Single changes in an antibody Fv against a DUF721 domain-containing protein

The target, a DUF721 domain-containing protein from the Bacteroidota/Chlorobiota group: MRRTNTEPLKDVIQRFLKIYGGDRKIKEIKLQNSWANVVGNNVDRQTEFIKISKSTFYVKLNSSVVKHELSMMKSKIIKRLNEEVGETLINEIVFL

The starting Fv (numbered sequentially along each chain, H: heavy and L: light, with target residues unprefixed): VH: QVQLVQSGAELKKPGASVKLSCKASGYTFTYAGSSWVKQATGQGLEWIGEIDLYDGKTYYNEKFKGRATLTADKSTSTAYMELRSLRSEDSAVYFCAREGLLGEETIWGTGTTVTVSS VL: DIQMTQSPSSLSASVGDRVTITCKASDHINSRLAWYQQKPGQAPRLLISGAKYLATGVPSRFSGSGTGKDYTLTISSLQPEDFATYYCQQYNTLPYTFGGGTKVEIK

Modelled complex:
């Protein structure tokens, strides 16, 4: 009889998530949820949707004026979003 | 440089209304919202509500909902707060603030003192 | 409503001291927390947003940390101009609420 289940359940789940790409998906969700913390509530309320594809953060904003102003702050926003997840997950923002 | 100029001090009787104004000097497109905060003498800060400047949607502290009304006039870069059915406990300094696109750029007016006495 | 409990309510410290002020929320606020400084007769001044992001023009001796319900403002080397009352504010859940304040006195 083997005691194959003596390792913590957390470690087993983490290993499966890495194998099937779920670890990155969890970090992508955390990064998306951090948007409101990086921008103000007013900007968050006008955010229609967020999508991450490869290393690009896509965001649809309802205001072209806000889109223009945020485009001048891309580097700061990218840095803060990556800091929220503790690694460089994205390297570009595209405003749709 | 943007400055927020608030309307002058008000002396009111219980039951009256007051409408406070907060005018931004300069261009206001870089500010996404306007909020209002109460501070009674020697007391802490109490959030009243805010208005999103791009669509006029309002959010209130339920303590003030029904008595407070927030509005804005984009053409004059002015935000307003009307407070109705005044009581002595409404005596306070009322601050307006303008929220930037990132939260770190919030600026504040110098406050308007409202005194409610019989 | 989310209650914000600040401690201490007041403190005295010398120029050069490291000062720590804490703020505890009654529920998780997801780092949507601001720190304000207010001097007598003045409007509040934003120091920190998002629990840790320094506001424009604020000296680097100010820093913020924390997650969940527990948040901290640190002044690494207290200066004479730091005499003020400090407030935390959560902006995660309506209505937004402030802590009771911490008065910092320089000795």
């Amino acid at each position: 009889m083997r005691r194959t289940n003596t390792e913590p359940l957390k470690d087993v789940i983490q290993r499966f998530l890495k194998i099937y790409g779920g670890d990155r998906k969890i970090k992508e969700i955390k990064l998306q949820n951090s948007w409101a913390n990086v921008v103000g509530n007013n900007v968050d309320r006008q955010t229609e949707f967020i999508k991450i594809s490869k290393s690009t953060f896509y965001v649809k904003l309802n205001s072209s004026v806000v889109k223009h102003e945020l485009s001048m702050m891309k580097s700061k926003i990218i840095k803060r979003l990556n800091e929220e997840v503790g690694e460089t997950l994205i390297n570009e923002i595209v405003f749709l | 440089q943007v400055q927020l100029v608030q309307s002058g001090a008000e002396l009111k009787k219980p039951g009256a209304s007051v409408k406070l104004s907060c005018k931004a000097s300069g261009y206001t497109f870089t500010y996404a919202g306007s909020s209002w905060v109460k501070q009674a003498t020697g007391q802490g800060l109490e959030w009243i509500g805010e208005i999103d400047l791009y669509d006029g949607k309002t959010y209130y502290n339920e303590k003030f909902k029904g008595r407070a009304t927030l509005t804005a006039d984009k053409s004059t870069s002015t935000a307003y707060m009307e407070l109705r059915s005044l009581r002595s406990e409404d005596s306070a300094v009322y601050f307006c603030a303008r929220e930037g696109l990132l939260g770190e750029e919030t600026i504040w007016g110098t406050g308007t003192t409202v005194t409610v006495s019989s | 409503d989310i209650q914000m409990t600040q401690s201490p309510s007041s403190l005295s410290a010398s120029v050069g001291d490291r000062v720590t002020i804490t703020c505890k929320a009654s529920d998780h606020i997801n780092s949507r927390l601001a720190w304000y400084q207010q001097k007598p007769g003045q409007a509040p001044r934003l120091l920190i947003s998002g629990a840790k992001y320094l506001a424009t023009g604020v000296p680097s001796r100010f820093s913020g940390s924390g997650t969940g319900k527990d948040y901290t403002l640190t002044i690494s080397s207290l200066q004479p101009e730091d005499f003020a009352t400090y407030y935390c504010q959560q902006y995660n859940t309506l209505p937004y609420t402030f802590g009771g304040g911490t008065k910092v006195e320089i000795k």

All structures and binding outcomes here were computed, and none was measured.

1. The predicted affinity for L:Y96R was compromised. In CDR-L3, the tyrosine had hydrogen-bonded to both N41 and R45, whereas the arginine variant could not be placed reliably on the target. A positive charge beside R45 was probably a poor substitute for a hydroxyl that could accept a hydrogen bond from it.

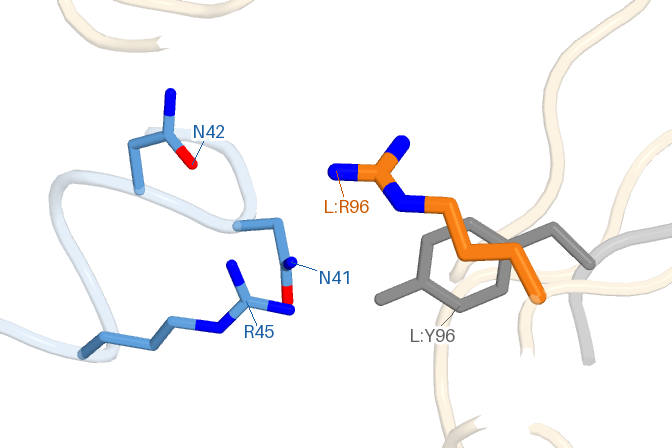
L:Y96R beside N41, N42 and R45, with the old side chain gray, the new one orange and target residues blue. Each close-up shows one of several predicted models, with close polar atoms joined by dashes; the text goes by what most predictions agree on, which may be fewer bonds.

2. Let's talk about H:G33Y, which badly hurt predicted binding. This CDR-H1 glycine had only grazed N42, and with tyrosine no convincing complex emerged. I suspect there was no room for a ring so close to the target helix. A glycine that makes little contact can still matter for the space it leaves.

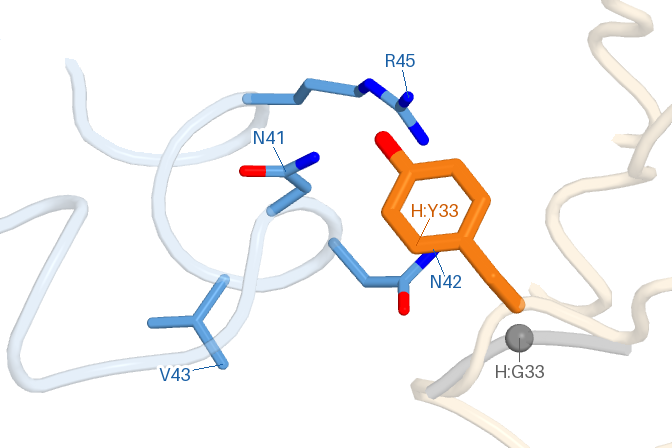
H:G33Y laid onto the parent's pose, with N41, N42, V43 and R45.

3. With L:S31A introduced, predicted binding held about steady. Serine and alanine alike just brushed N37 from CDR-L1, so the hydroxyl seemed to contribute little. Elsewhere H:Y54 moved its packing from Q46 to V65. The change was not kept.

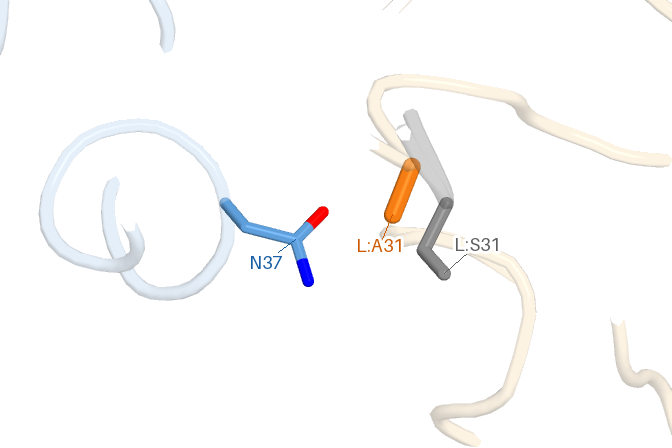
L:S31A next to the target's N37.

4. For H:L101F, predicted affinity was severely compromised. The CDR-H3 leucine had nestled against V43, V66 and E69 while its backbone hydrogen-bonded to that of G40. Phenylalanine left the binding mode uncertain. Although it is also hydrophobic, its larger, rigid ring may not have fitted where the branched leucine did.

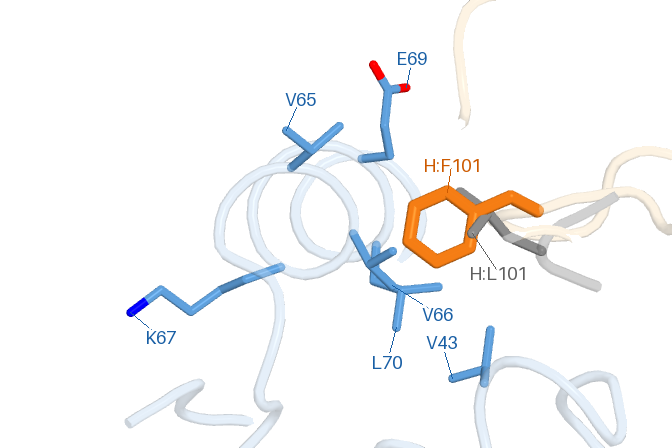
H:L101F laid onto the parent's pose, among V43, V66, E69 and L70.

5. Consider H:Y59D, which hurt binding in the model. The CDR-H2 tyrosine had rested against R45, and aspartate gave no dependable placement. One might have expected a salt bridge, but H:E50 and H:D52 already paired with that arginine. Another carboxylate probably crowded them with negative charge while giving up the ring's packing.

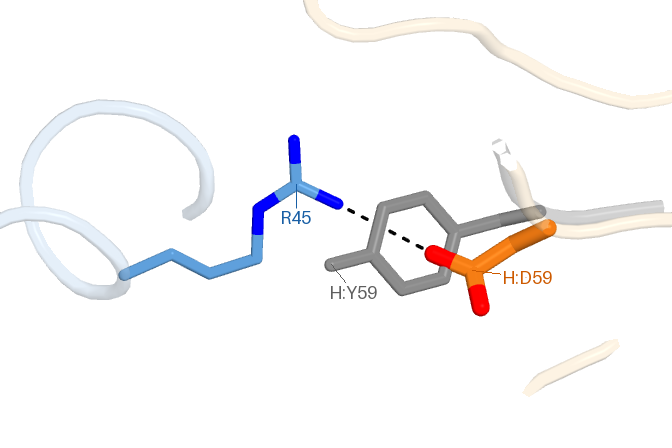
H:Y59D alongside the target's R45.

6. When L:G50H went in, modelled binding loosened. The CDR-L2 glycine had scarcely reached N37. Histidine lay against N37 and E84 and hydrogen-bonded to the latter, while H:L102 picked up I77. These gains did not explain the outcome, though accommodating a side chain here may have cost more than they returned.

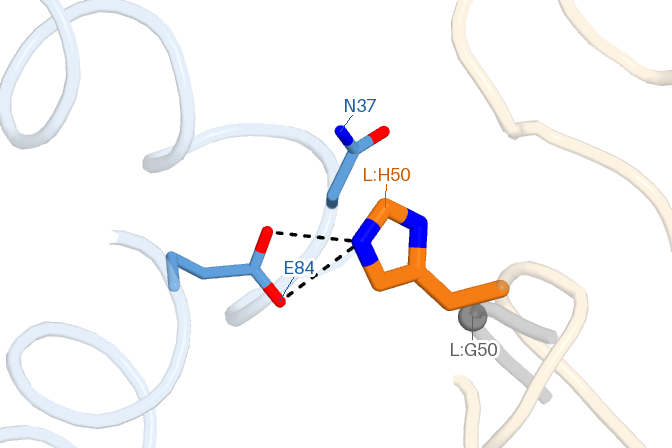
L:G50H with N37 and E84.

7. The predicted affinity for H:G103A improved, and this variant became the parent sequence. The CDR-H3 glycine had only skimmed G40, whereas alanine made a main-chain hydrogen bond to the backbone of V38. H:L102 also gained packing on I77, although H:D52 lost its hydrogen bond to N42 and its salt bridge with R45. Alanine restricts backbone freedom, so the methyl plausibly settled the loop into a shape suited to V38.

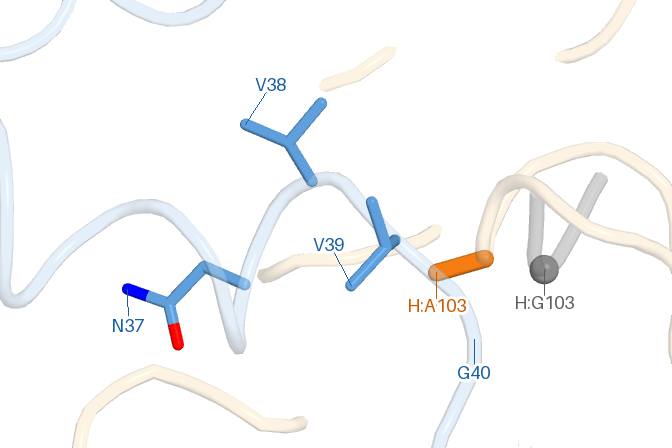
H:G103A beside N37, V38, V39 and G40.

8. Let's turn to H:G33S, which weakened predicted binding. Glycine's faint touch on N42 disappeared, and serine found no lasting contact of its own. H:D52 regained its hydrogen bond to N42 and H:E99 formed one to N41, but L:Y96 lost its bond to N41. Together with the tyrosine result, this suggested that even a small side chain disturbed the fit here.

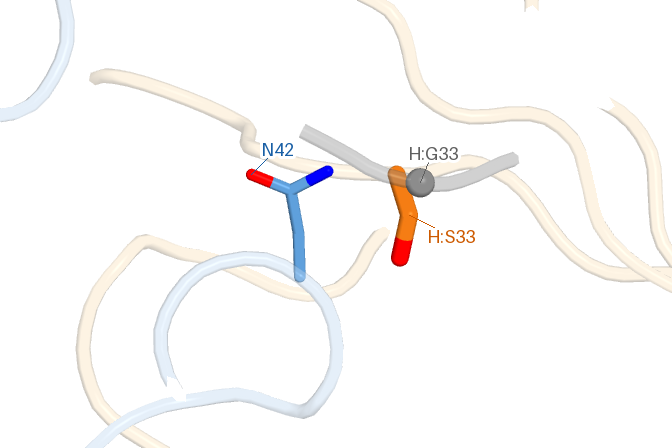
H:G33S near the target's N42.

9. Introducing H:A103W gave looser computed binding. The backbone hydrogen bond to V38 was gone, and the indole made only glancing contact with V39, G40 and N41. The position apparently had room for a methyl, while a bulky ring pulled the main chain off its partner. Alanine stayed.

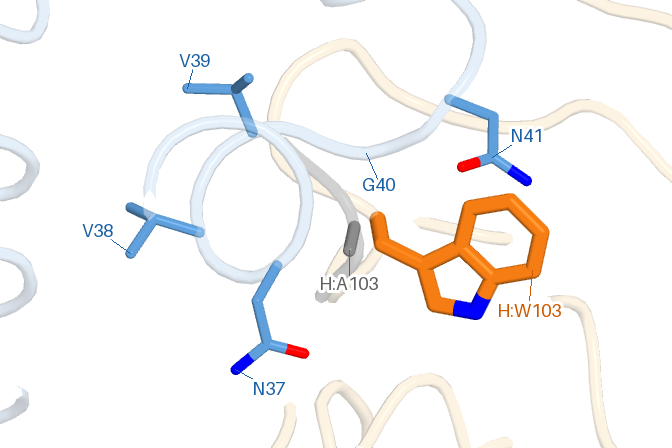
H:A103W along the target stretch from N37 to N41.

10. Affinity for H:L102V was predicted to drop. From CDR-H3, leucine had packed against V39, M73, K76 and I77, of which valine kept only M73 and I77. A new salt bridge between H:E105 and K76 evidently did not compensate. The shorter side chain probably could not span this largely hydrophobic patch.

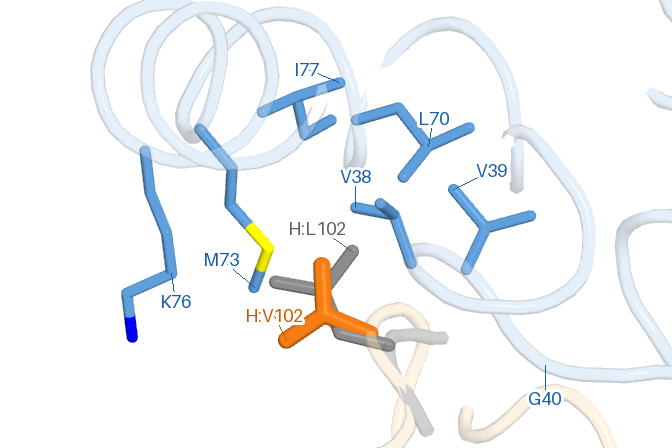
H:L102V among V39, L70, M73, K76 and I77.

11. Take H:E105L, which greatly hurt predicted binding. This CDR-H3 glutamate had made only marginal contact with M73, yet the leucine variant had no well-defined bound position. The direct contacts did not account for so large an effect. The charge may have complemented nearby K76 or helped maintain the loop's shape.

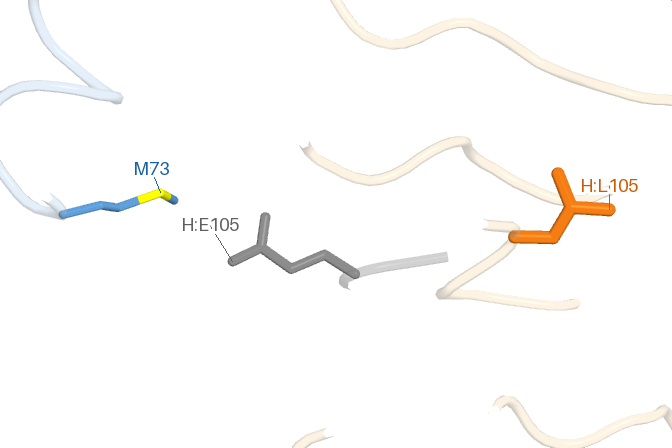
H:E105L laid onto the parent's pose, near M73.

12. With L:Y53D in place, modelled binding stayed about level. The CDR-L2 tyrosine had leaned on R80 and E84, hydrogen-bonding to E84 and to the backbone of R80. Aspartate still packed on R80 but brought its negative charge close to E83 and E84. Meanwhile H:D52 and the backbone of H:A32 gained hydrogen bonds to N42, and H:E105 formed a salt bridge with K76, perhaps offsetting the local cost. The parent sequence kept tyrosine.

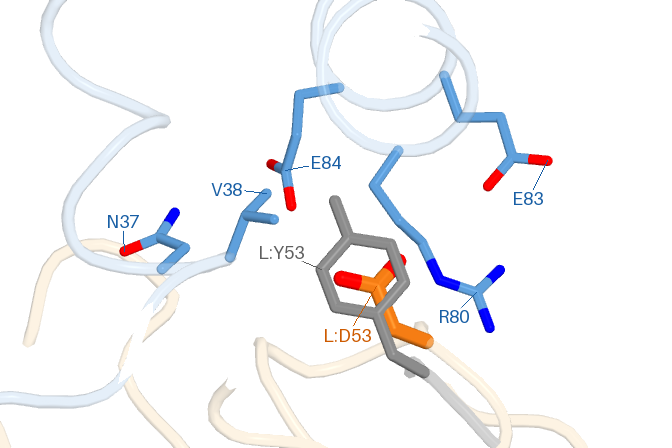
L:Y53D with R80, E83 and E84.

13. The predicted affinity for L:T56L was essentially unaltered. Threonine in CDR-L2 had barely reached K76, and leucine made no consistent contact with the target. The position seemed too peripheral for this swap to matter, and the change was not carried forward.

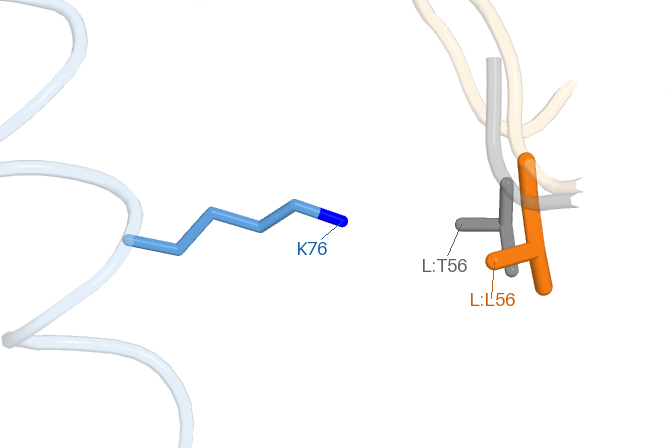
L:T56L near the target's K76.

14. Let's look at L:G50L, which hurt computed binding. Leucine packed against N37, which glycine had hardly touched, and H:D52 recovered its salt bridge with R45, but L:Y53 lost its hydrogen bond to the R80 backbone. Since polar histidine and nonpolar leucine both fared worse than glycine, bulk or backbone geometry seemed a likelier cause than polarity.

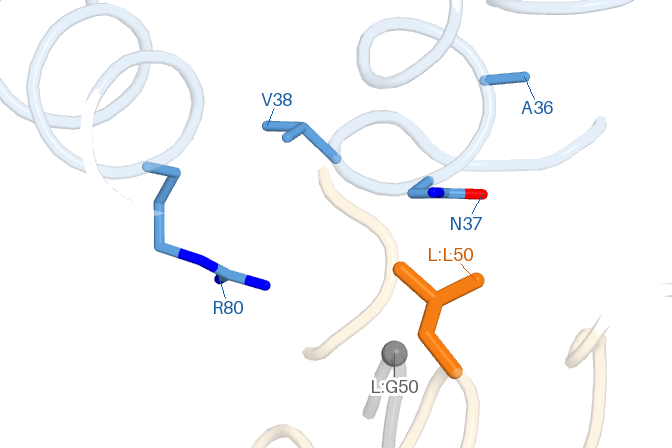
L:G50L with A36, N37, V38 and R80.

15. On introducing L:Y91W, we saw tighter predicted binding, and the variant became the parent sequence. In the previous parent, this CDR-L3 tyrosine had only brushed N37 and N41. Tryptophan spread across A36, N37, G40 and N41, and restored a hydrogen bond from its backbone to N41 that the starting design had made. The broad indole probably suited the shallow surface around G40, which has no side chain. H:D52 regained its hydrogen bond to N42 and salt bridge with R45 while losing its packing on N42. H:L101 gave up its backbone bond with G40, and H:L102 its contact with V39.

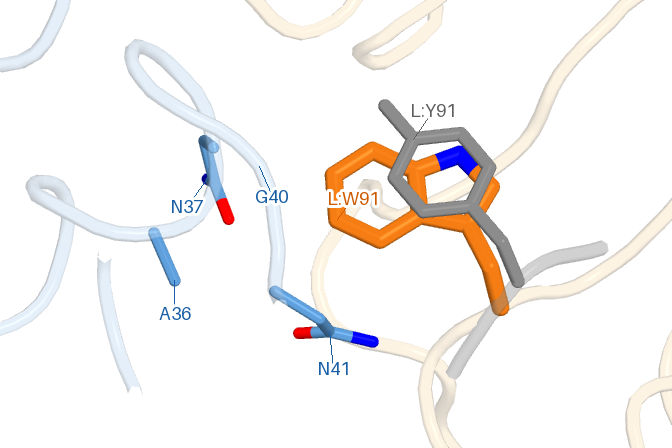
L:Y91W with A36, N37, G40 and N41.

16. For H:Y31F, predicted affinity was about unchanged. Neither ring held a steady contact with the target from this CDR-H1 position, so the hydroxyl appeared dispensable. Elsewhere H:Y54 gained packing on V65, and H:D52 let go of N42 and R45. The change was not kept.

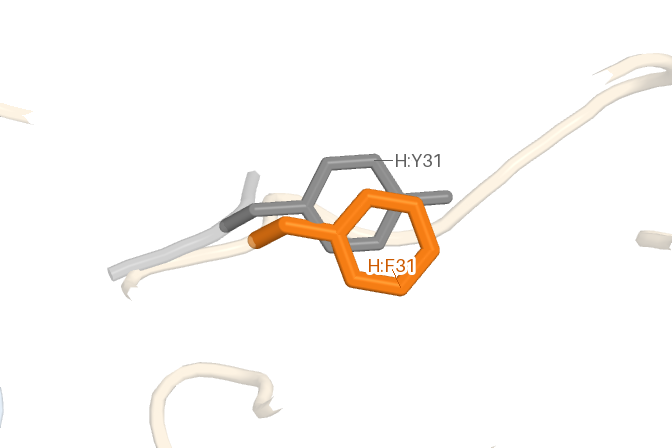
H:Y31F, with no target residue close enough to draw.

The best design overall was H:G103A/L:Y91W, predicted to bind far better than the start, with moderate confidence in its modelled interface: VH: QVQLVQSGAELKKPGASVKLSCKASGYTFTYAGSSWVKQATGQGLEWIGEIDLYDGKTYYNEKFKGRATLTADKSTSTAYMELRSLRSEDSAVYFCAREGLLAEETIWGTGTTVTVSS VL: DIQMTQSPSSLSASVGDRVTITCKASDHINSRLAWYQQKPGQAPRLLISGAKYLATGVPSRFSGSGTGKDYTLTISSLQPEDFATYYCQQWNTLPYTFGGGTKVEIK

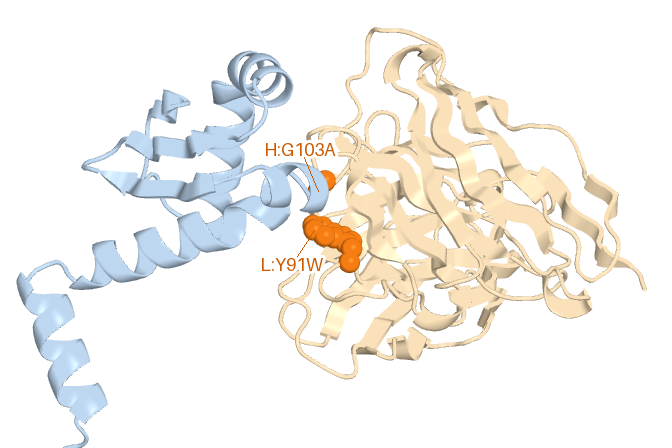
The whole final complex, with the target pale blue, the binder pale orange and the H:G103A/L:Y91W side chains as orange spheres.

Against this target, the predictions favored a closely fitted CDR-H3. That meant leucine at H:101 against E69, L70 and M73, leucine at H:102 against V38, M73 and K76, and alanine at H:103 for the backbone bond to V38. From the light chain, they favored a broad aromatic, L:W91, over A36, N37, G40 and N41.

Polar partners surrounded this core. Tyrosine was preferred to the charged replacements at H:59, which packed on R45, and at L:96, which hydrogen-bonded to N41 and R45. Salt bridges joined H:E50 and H:D52 to R45, H:E104 to K76 and R80, and L:K52 to E84, although none of those binder residues was varied.

The predictions also favored keeping glycine at H:33 and L:50 and glutamate at H:105, despite their sparse contacts. They disfavored phenylalanine at H:101, a shorter side chain at H:102 and a bulky ring at H:103, while tolerating the changes tried at H:31, L:31, L:53 and L:56. Extra contacts alone did not ensure better predicted binding, and matching each side chain's size to the available space appeared to matter more.